Designing a nanobody against a Capnocytophaga aspartyl protease

The target is an aspartyl protease from Capnocytophaga, or possibly one domain of it.

Target sequence: MGHTLKKFLIKKKGYVSVSLESIDTLHFILYATVNGKSGRFILDTGASNTCIGENWADYFELIAERSEIRATGAGTDTLKTQTSVGNSLQIGDVIIKKQPLLIFDLSHINRALAEFGAEPVQGIIGADILLKKKAVIDYAQSQLYLQRR

Its binding site includes a loop running from Asp44 to Ala47, strand residues such as His27, Ile42 and Ile124, and a helical face bearing His108, Ile109, Ala112, Leu113, Glu115 and Phe116. The binder is a 125-residue nanobody, numbered sequentially along its chain rather than by an antibody convention.

Starting design: QVQLQESGGGLVQAGGSLRLSCAASGRTFSGYGMGWFRQAPGKEREFVAAINYDGGITKYVDSVKGRFTISRDNSKNTVYLEMNSLKPEDTAVYYCGATLLSGLVSGHPGFYAYWGQGTQVTVSS

Folding the sequences together gives this model.
Amino acid sequence: MGHTLKKFLIKKKGYVSVSLESIDTLHFILYATVNGKSGRFILDTGASNTCIGENWADYFELIAERSEIRATGAGTDTLKTQTSVGNSLQIGDVIIKKQPLLIFDLSHINRALAEFGAEPVQGIIGADILLKKKAVIDYAQSQLYLQRR
Amino acid sequence: QVQLQESGGGLVQAGGSLRLSCAASGRTFSGYGMGWFRQAPGKEREFVAAINYDGGITKYVDSVKGRFTISRDNSKNTVYLEMNSLKPEDTAVYYCGATLLSGLVSGHPGFYAYWGQGTQVTVSS
Repeated sequence: MGHTLKKFLIKKKGYVSVSLESIDTLHFILYATVNGKSGRFILDTGASNTCIGENWADYFELIAERSEIRATGAGTDTLKTQTSVGNSLQIGDVIIKKQPLLIFDLSHINRALAEFGAEPVQGIIGADILLKKKAVIDYAQSQLYLQRR
Repeated sequence: QVQLQESGGGLVQAGGSLRLSCAASGRTFSGYGMGWFRQAPGKEREFVAAINYDGGITKYVDSVKGRFTISRDNSKNTVYLEMNSLKPEDTAVYYCGATLLSGLVSGHPGFYAYWGQGTQVTVSS
């Protein structure tokens, strides 16, 4: 079943395959590159916007801007939220230019991950990316498929 | 910021039922994963049940499976815990928690950033 889907998406629909790490907390983790720097990201279909942990904004070379835009999926009201625009995000062979990224405090999540012996995550990949790249998530095979173009 | 308020606790005889509610105030309740935890006197806070942002995935501690049901109504900004076949061992203060990981169904309290003040459930023998 999963092999037939993989063949179809890759060979017939121009998708790329990205392997997902499943950790003991039942999260999917993937690696992505932001502005040429690699990081670990939680895949969260319920998060409306992709975000970066504030402790890694300098590492990823983000330019933080304060704005009065509503952050959705992260549980905040209309407030001044740090954002960064113009970033390059790469997942597997898929490159997304000019990707807006929100900047949030993820320290409580990383403290919890550390109790399970997991390495910290630098951000969360959300629905903005998944919709843009017409993502398919194969839970049985722990694969994420993204449309190349 | 989300503020959570539990209700529906009380005194009930063993074998009885209660329905707890957790009302969220704030703008984006539908963007949170939610959980119920409980704490008996002298004990650590224990995981009870969790539900993801749209209700499609749930998780329960083994001791409540088949007896408790977690659900949510995002139009009312409320998560519920239906408790049936209650036992004296279920006596505790019940807390709801919210996590920024919308797809999360975890029993680990460290993933939950926001908590209510709790509601007392007492099950008499």

Most of its contacts come from the CDR3 loop. Every structure and outcome here is a computational prediction, untested by experiment. Each mutant is built from, and compared with, the best design so far, the incumbent.

We begin in the binder's CDR1, changing glycine 31 to asparagine and tyrosine 32 to leucine. The glycine grazes target Gly73, while the tyrosine rests on target Gly75 and hydrogen-bonds to its backbone. Predicted binding is essentially unchanged, and the incumbent stays. Asn31 brushes target Gly46 and Ser48, and Leu32 finds no lasting partner, which suggests that the tyrosine's contacts are dispensable.

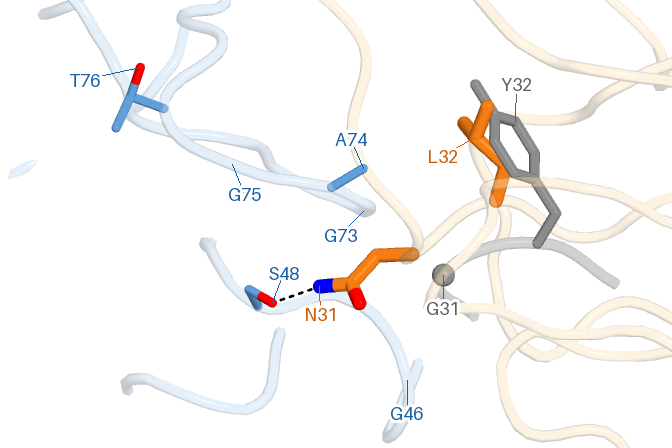
Glycine 31 to asparagine and tyrosine 32 to leucine near target Gly46, Ser48, Gly73 and Gly75, with old side chains gray, new ones orange and target residues blue. Throughout, dashed lines are the polar contacts of just the one model drawn; the text counts only contacts that most of the models share.

In CDR3, binder histidine 108 lies against target Ala112 and Phe116 and hydrogen-bonds to Glu115. Changing it to asparagine is predicted to be harmful. The mutant cannot be placed reliably, but a small polar amide plausibly covers this nonpolar patch less well than a ring.

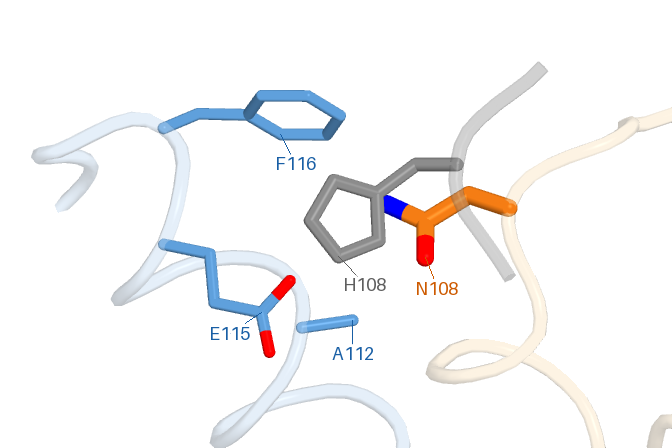
Histidine 108 to asparagine, with target Ala112, Glu115 and Phe116.

The next mutant changes arginine 27 to histidine and leucine 100 to isoleucine. The arginine forms a salt bridge with target Asp77, and the leucine touches target Ala74 and His108. The modelled interface improves, making this the incumbent. The binder shifts: Ile100 meets target Ile109, while binder His27 has no stable contact and Tyr32 leaves target Gly75. Better hydrophobic packing may outweigh the lost polar bonds, though neither replacement can be credited alone.

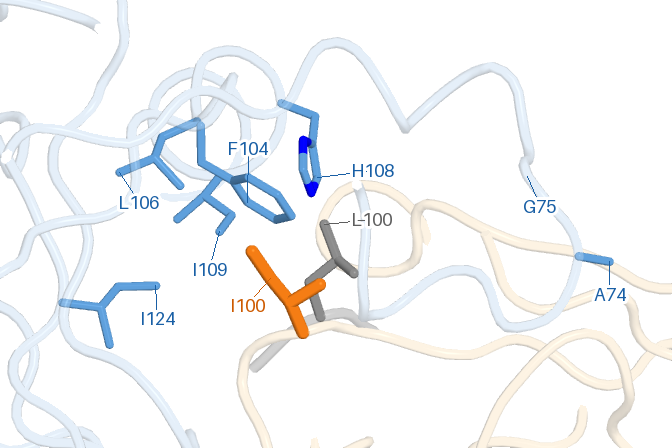
Leucine 100 to isoleucine, with target Ala74, His108 and Ile109.

Now binder histidine 27, without a regular partner, goes to tyrosine, and glycine 110, which skims target His108 and Ala112, goes to leucine. The result is a large predicted loss. No dependable arrangement emerges; one possibility is that leucine finds too little room beside the target's helix.

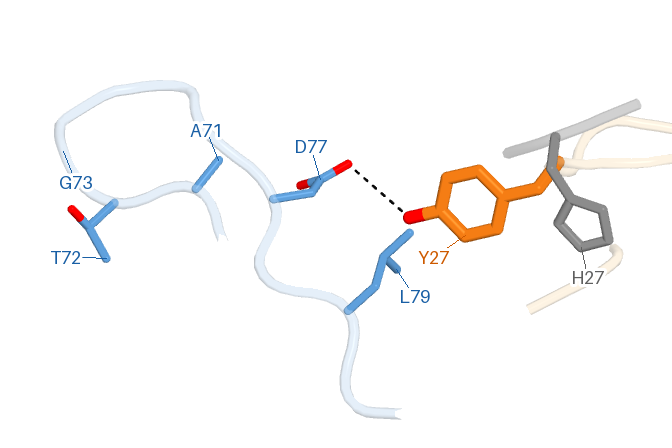
Histidine 27 to tyrosine, with target Gly73, Asp77 and Leu79.

Binder tyrosine 53, in CDR2, leans on target Gly46. With a change to serine, predicted binding is weaker. Ser53 makes no lasting contact, the binder moves, and its Leu101 loses target Ile124. Glycine leaves backbone exposed for a flat ring to cover, and serine is probably too short to do so.

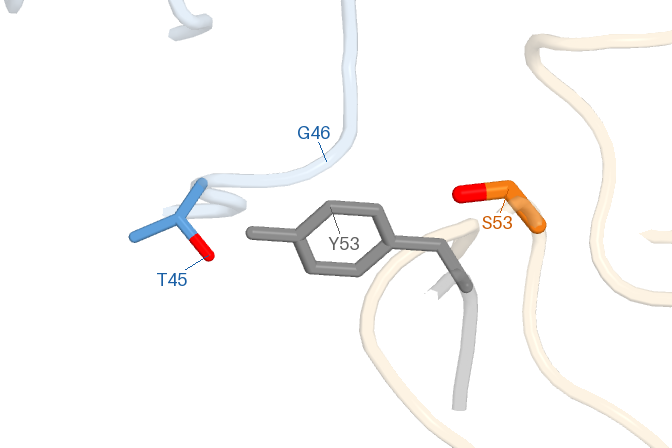
Tyrosine 53 to serine, with target Thr45 and Gly46.

Consider isoleucine 100 to lysine together with serine 102 to lysine. The isoleucine touches target Ile109. The serine sits against target Gly46, hydrogen-bonding through its own backbone to Asp44 and also to the backbones of Gly46 and Ala47. This mutant badly underperforms in silico. Its placement is uncertain, but long charged side chains seem ill suited to both a greasy contact and a snug polar one.

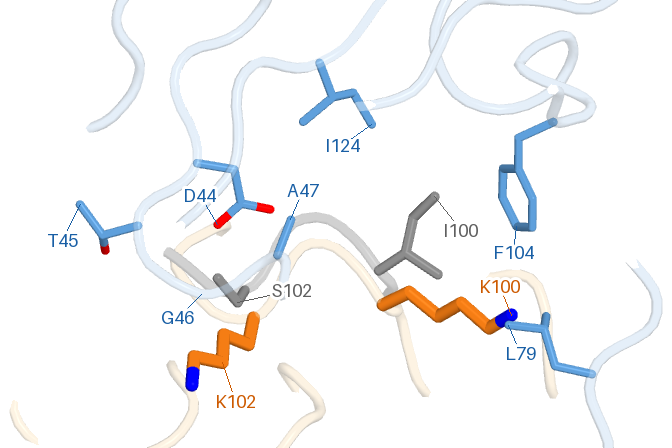
Isoleucine 100 and serine 102 each to lysine, with target Asp44, Gly46, Ala47 and Ile124.

Another pairing takes tyrosine 53, on target Gly46, to threonine, and leucine 101, nestled among target Ile42, Ile109 and Ile124, to threonine as well. The modelled interface deteriorates sharply. There are no trustworthy contacts to read, though both replacements remove nonpolar surface, and the second would bring a hydroxyl among isoleucines.

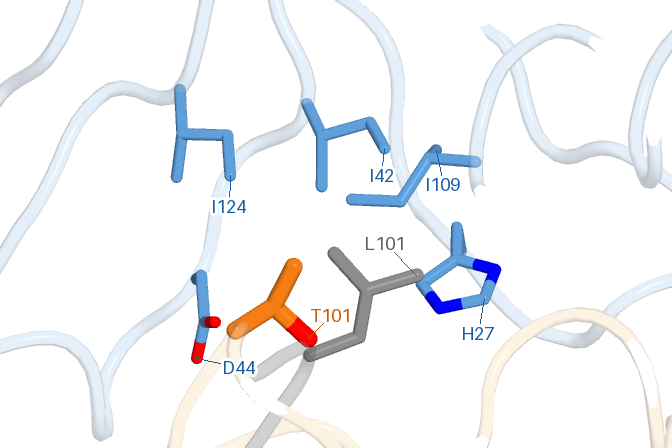
Leucine 101 to threonine, with target Ile42, Ile109 and Ile124.

Leucine 101, in that same isoleucine cluster, next goes to isoleucine, while glycine 110, at the edge of the target's helix, goes to tyrosine. Predicted binding weakens. The complex is too uncertain to show why: branching nearer the backbone could spoil the fit at 101, or the ring at 110 could crowd the helix.

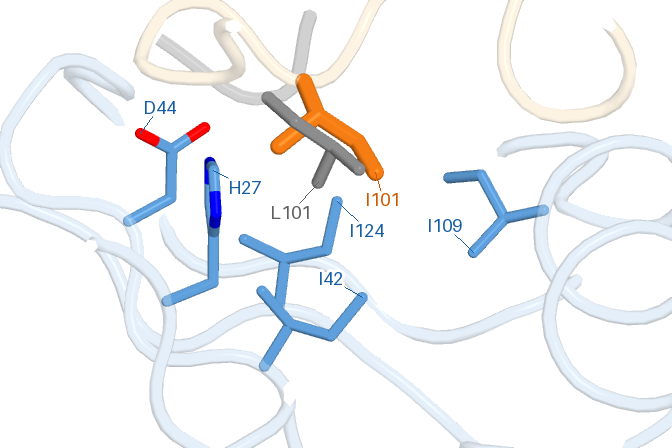
Leucine 101 to isoleucine, with target Ile42, Ile109 and Ile124.

Serine 102, hydrogen-bonded to the target's Asp44 loop, is changed on its own to tyrosine. This is predicted to be very harmful. The binder finds no convincing position, and, taken with the lysine mutant, the result suggests that there is space here only for a small side chain.

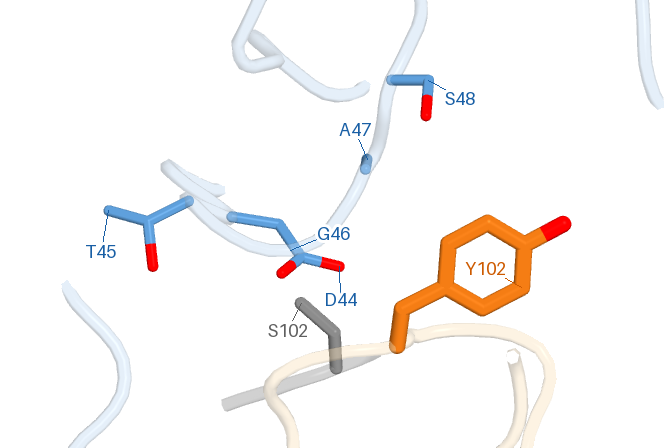
Serine 102 to tyrosine, with target Asp44, Gly46 and Ala47.

Back in CDR2, tyrosine 53, resting on target Gly46, becomes phenylalanine, and aspartate 54, with no consistent contact, becomes asparagine. The mutant outperforms the incumbent in silico and takes its place. Phe53 still covers Gly46 and Asn54 remains free, so the contacts do not explain the gain. The ring appears to suffice without its hydroxyl, but either replacement could be responsible.

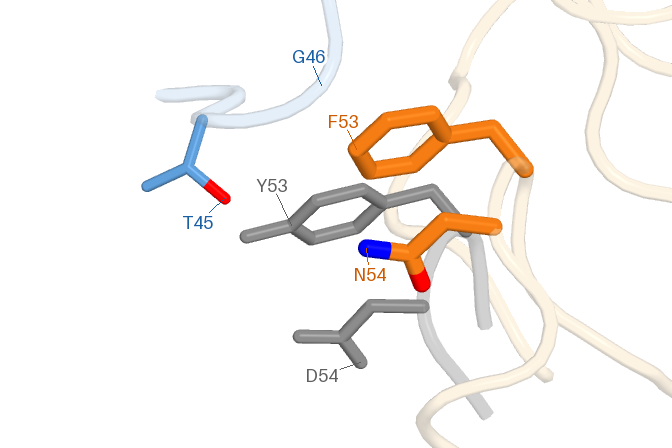
Tyrosine 53 to phenylalanine and aspartate 54 to asparagine, with target Thr45 and Gly46.

Next, glycine 26, which has no firm hold on the target, goes to aspartate, and leucine 101, among the target's isoleucines, goes to phenylalanine. Predicted binding is much weaker. With no reliable structure, we can only suspect that the ring fits the cluster poorly or that losing glycine strains CDR1.

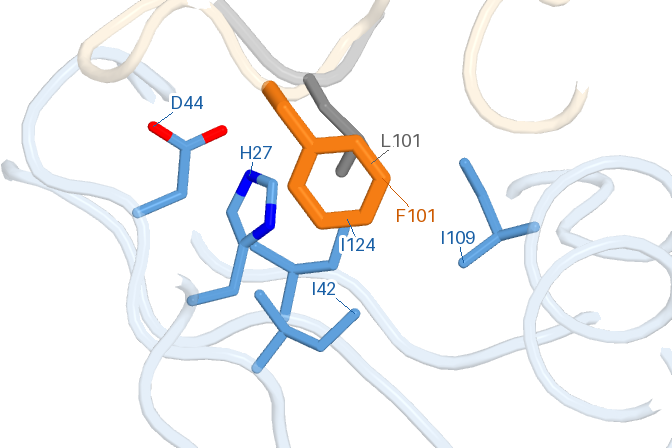
Leucine 101 to phenylalanine, with target Ile42, Ile109 and Ile124.

Binder leucine 104 touches only target His27. Changing it to tyrosine brings a large predicted gain and a new incumbent. Tyr104 lies against target His27, Ile42, Leu43 and Asp44 and hydrogen-bonds to the backbones of Phe28 and Leu43. Nearby, binder Leu101 gains target His27, and binder Phe111 picks up Thr25 while releasing Phe116. The ring likely fills space that leucine left empty, with its hydroxyl satisfying backbone groups at the far end.

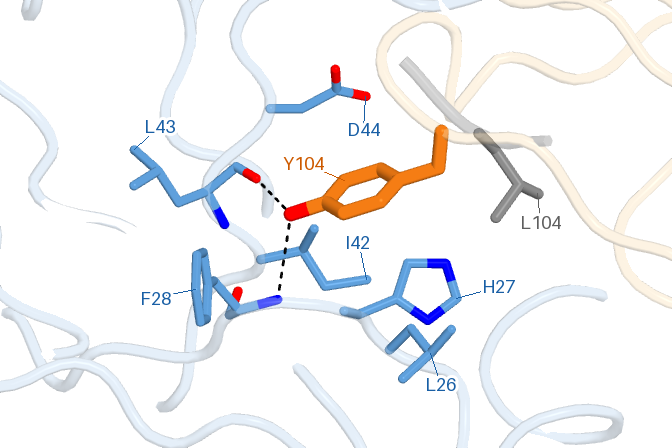
Leucine 104 to tyrosine, with target His27, Phe28, Ile42, Leu43 and Asp44.

On this background, leucine 101 goes to phenylalanine and glycine 103 to alanine. The leucine contacts target His27 and the isoleucine cluster, and the glycine's backbone hydrogen-bonds to target Asp44. The modelled interface deteriorates greatly. Phe101 keeps its neighbours except Ile124; Ala103 retains the hydrogen bond and touches target Thr45; binder Phe111 regains target Phe116. Both mutants containing Phe101 fare poorly, which points toward a shape mismatch, although the added methyl at 103 may contribute.

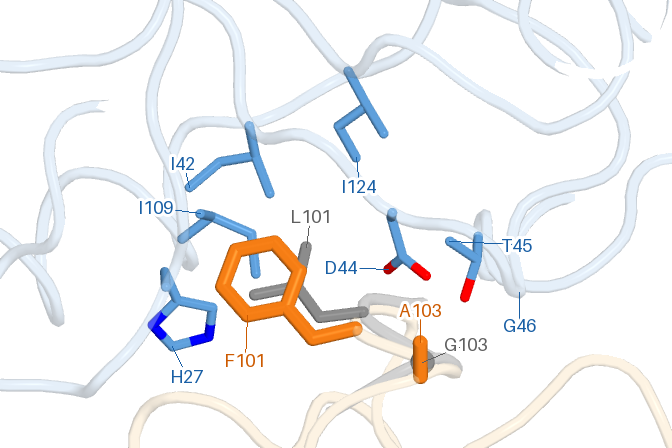
Leucine 101 to phenylalanine and glycine 103 to alanine, with target His27, Asp44, Thr45 and Ile124.

Now tyrosine 104, anchored between target Phe28 and Leu43, becomes aspartate, and phenylalanine 111, spanning target Thr25, His27, Ile109, Ala112 and Leu113, becomes tyrosine. A heavy predicted loss follows. The binder shifts, Asp104 merely brushes target Leu26 and His27, and Tyr111 loses Leu113. Giving up the packing and hydrogen bonds at 104 is the likeliest cause, but the effect of Tyr111 cannot be separated out.

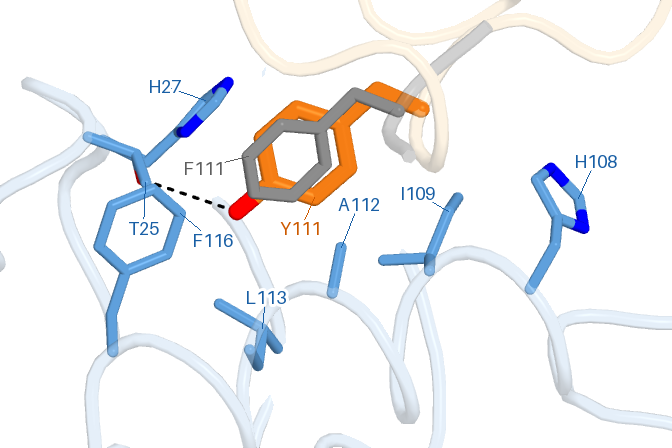
Phenylalanine 111 to tyrosine, with target Thr25, His27, Ile109, Ala112 and Leu113.

Binder histidine 108, on target Ala112, Glu115 and Phe116, goes to isoleucine, while alanine 113, against the target's own His108, goes to glutamine. The pair is predicted to be harmless but no help, so the incumbent stands. Ile108 touches target Thr25 and Phe116, and Gln113 keeps the alanine's partner. Nonpolar packing, which asparagine offers little of, may make up for the missing hydrogen bond to Glu115.

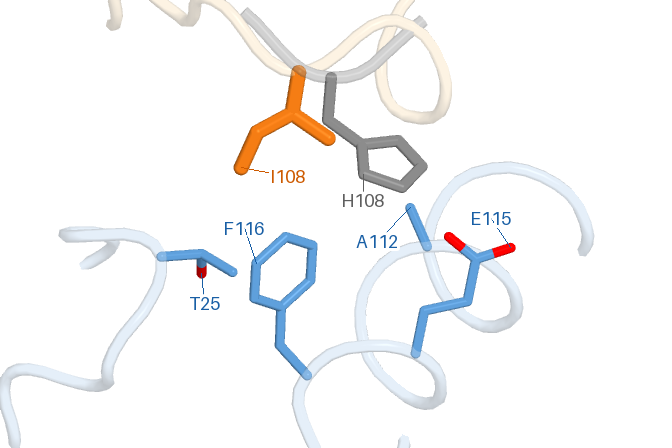
Histidine 108 to isoleucine, with target Thr25, Ala112, Glu115 and Phe116.

Histidine 108 to isoleucine, at the same helical patch, is also combined with tyrosine 32 to leucine, where the tyrosine no longer holds the target. In silico this mutant ties with the incumbent, which is retained. Ile108 again meets target Thr25 and Phe116, and Leu32 stays unengaged, supporting the idea that both positions have some latitude.

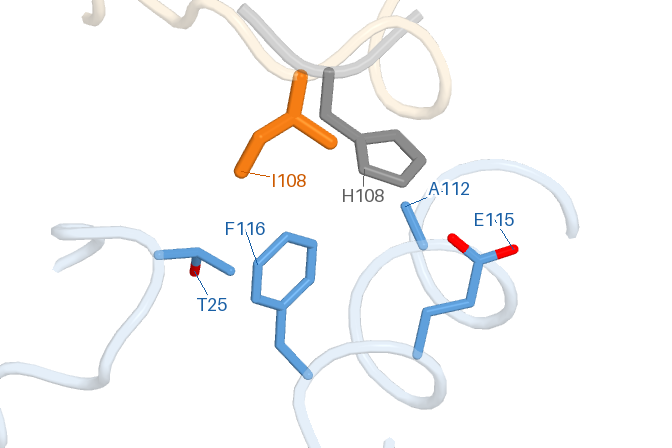
Histidine 108 to isoleucine, shown with target Thr25, Ala112, Glu115 and Phe116.

Glycine 110, in glancing contact with target His108 and Ala112, is changed alone to asparagine. Predicted binding is weaker. Asn110 touches target Ala112 and hydrogen-bonds to Glu115, but binder His108 loses those very contacts. The new side chain seems to displace its neighbour, and it may also disturb a loop shape that glycine permits.

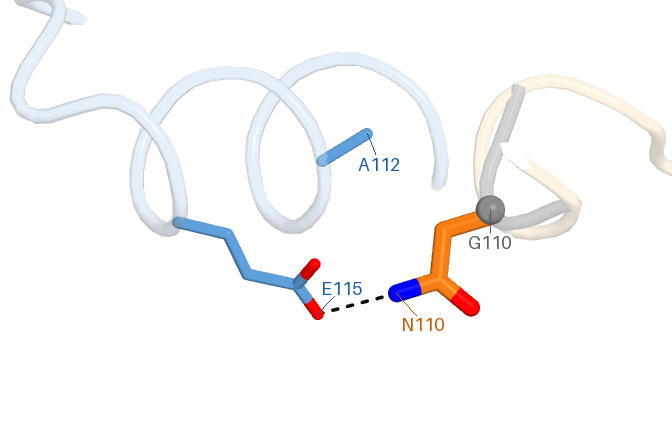
Glycine 110 to asparagine, with target Ala112 and Glu115.

The best design is therefore the incumbent that introduced Tyr104. It carries arginine 27 to histidine, tyrosine 53 to phenylalanine, aspartate 54 to asparagine, leucine 100 to isoleucine and leucine 104 to tyrosine. Its predicted binding is much stronger than the starting design's, and its interface is modelled with confidence, with binder His27 now resting on target Leu79.

Final design: QVQLQESGGGLVQAGGSLRLSCAASGHTFSGYGMGWFRQAPGKEREFVAAINFNGGITKYVDSVKGRFTISRDNSKNTVYLEMNSLKPEDTAVYYCGATILSGYVSGHPGFYAYWGQGTQVTVSS

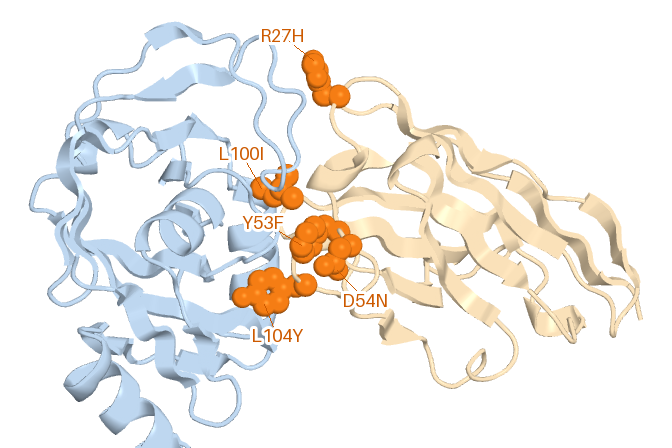
The whole final complex, with the target pale blue, the binder pale orange and side chains that differ from the start as orange spheres.

For this target, the predictions favor a CDR3 that combines hydrophobic packing with backbone hydrogen bonds. The clearest preference is tyrosine at binder position 104, reaching the backbones of target Phe28 and Leu43. Binder Ile100, Leu101 and Phe111 cover the nonpolar surface around target Ile109, while small Ser102 and Gly103 lie close against the Asp44 loop. Position 53 suits an aromatic ring over target Gly46, and position 108 accepts histidine or isoleucine beside target Phe116. The original CDR1 bonds appear expendable.

The predictions argue against bulk at binder position 102, serine at 53, asparagine at 108 and side chains at 110. They also discourage charge at 100 or 104 and any departure from leucine at 101, though that evidence comes only from paired replacements.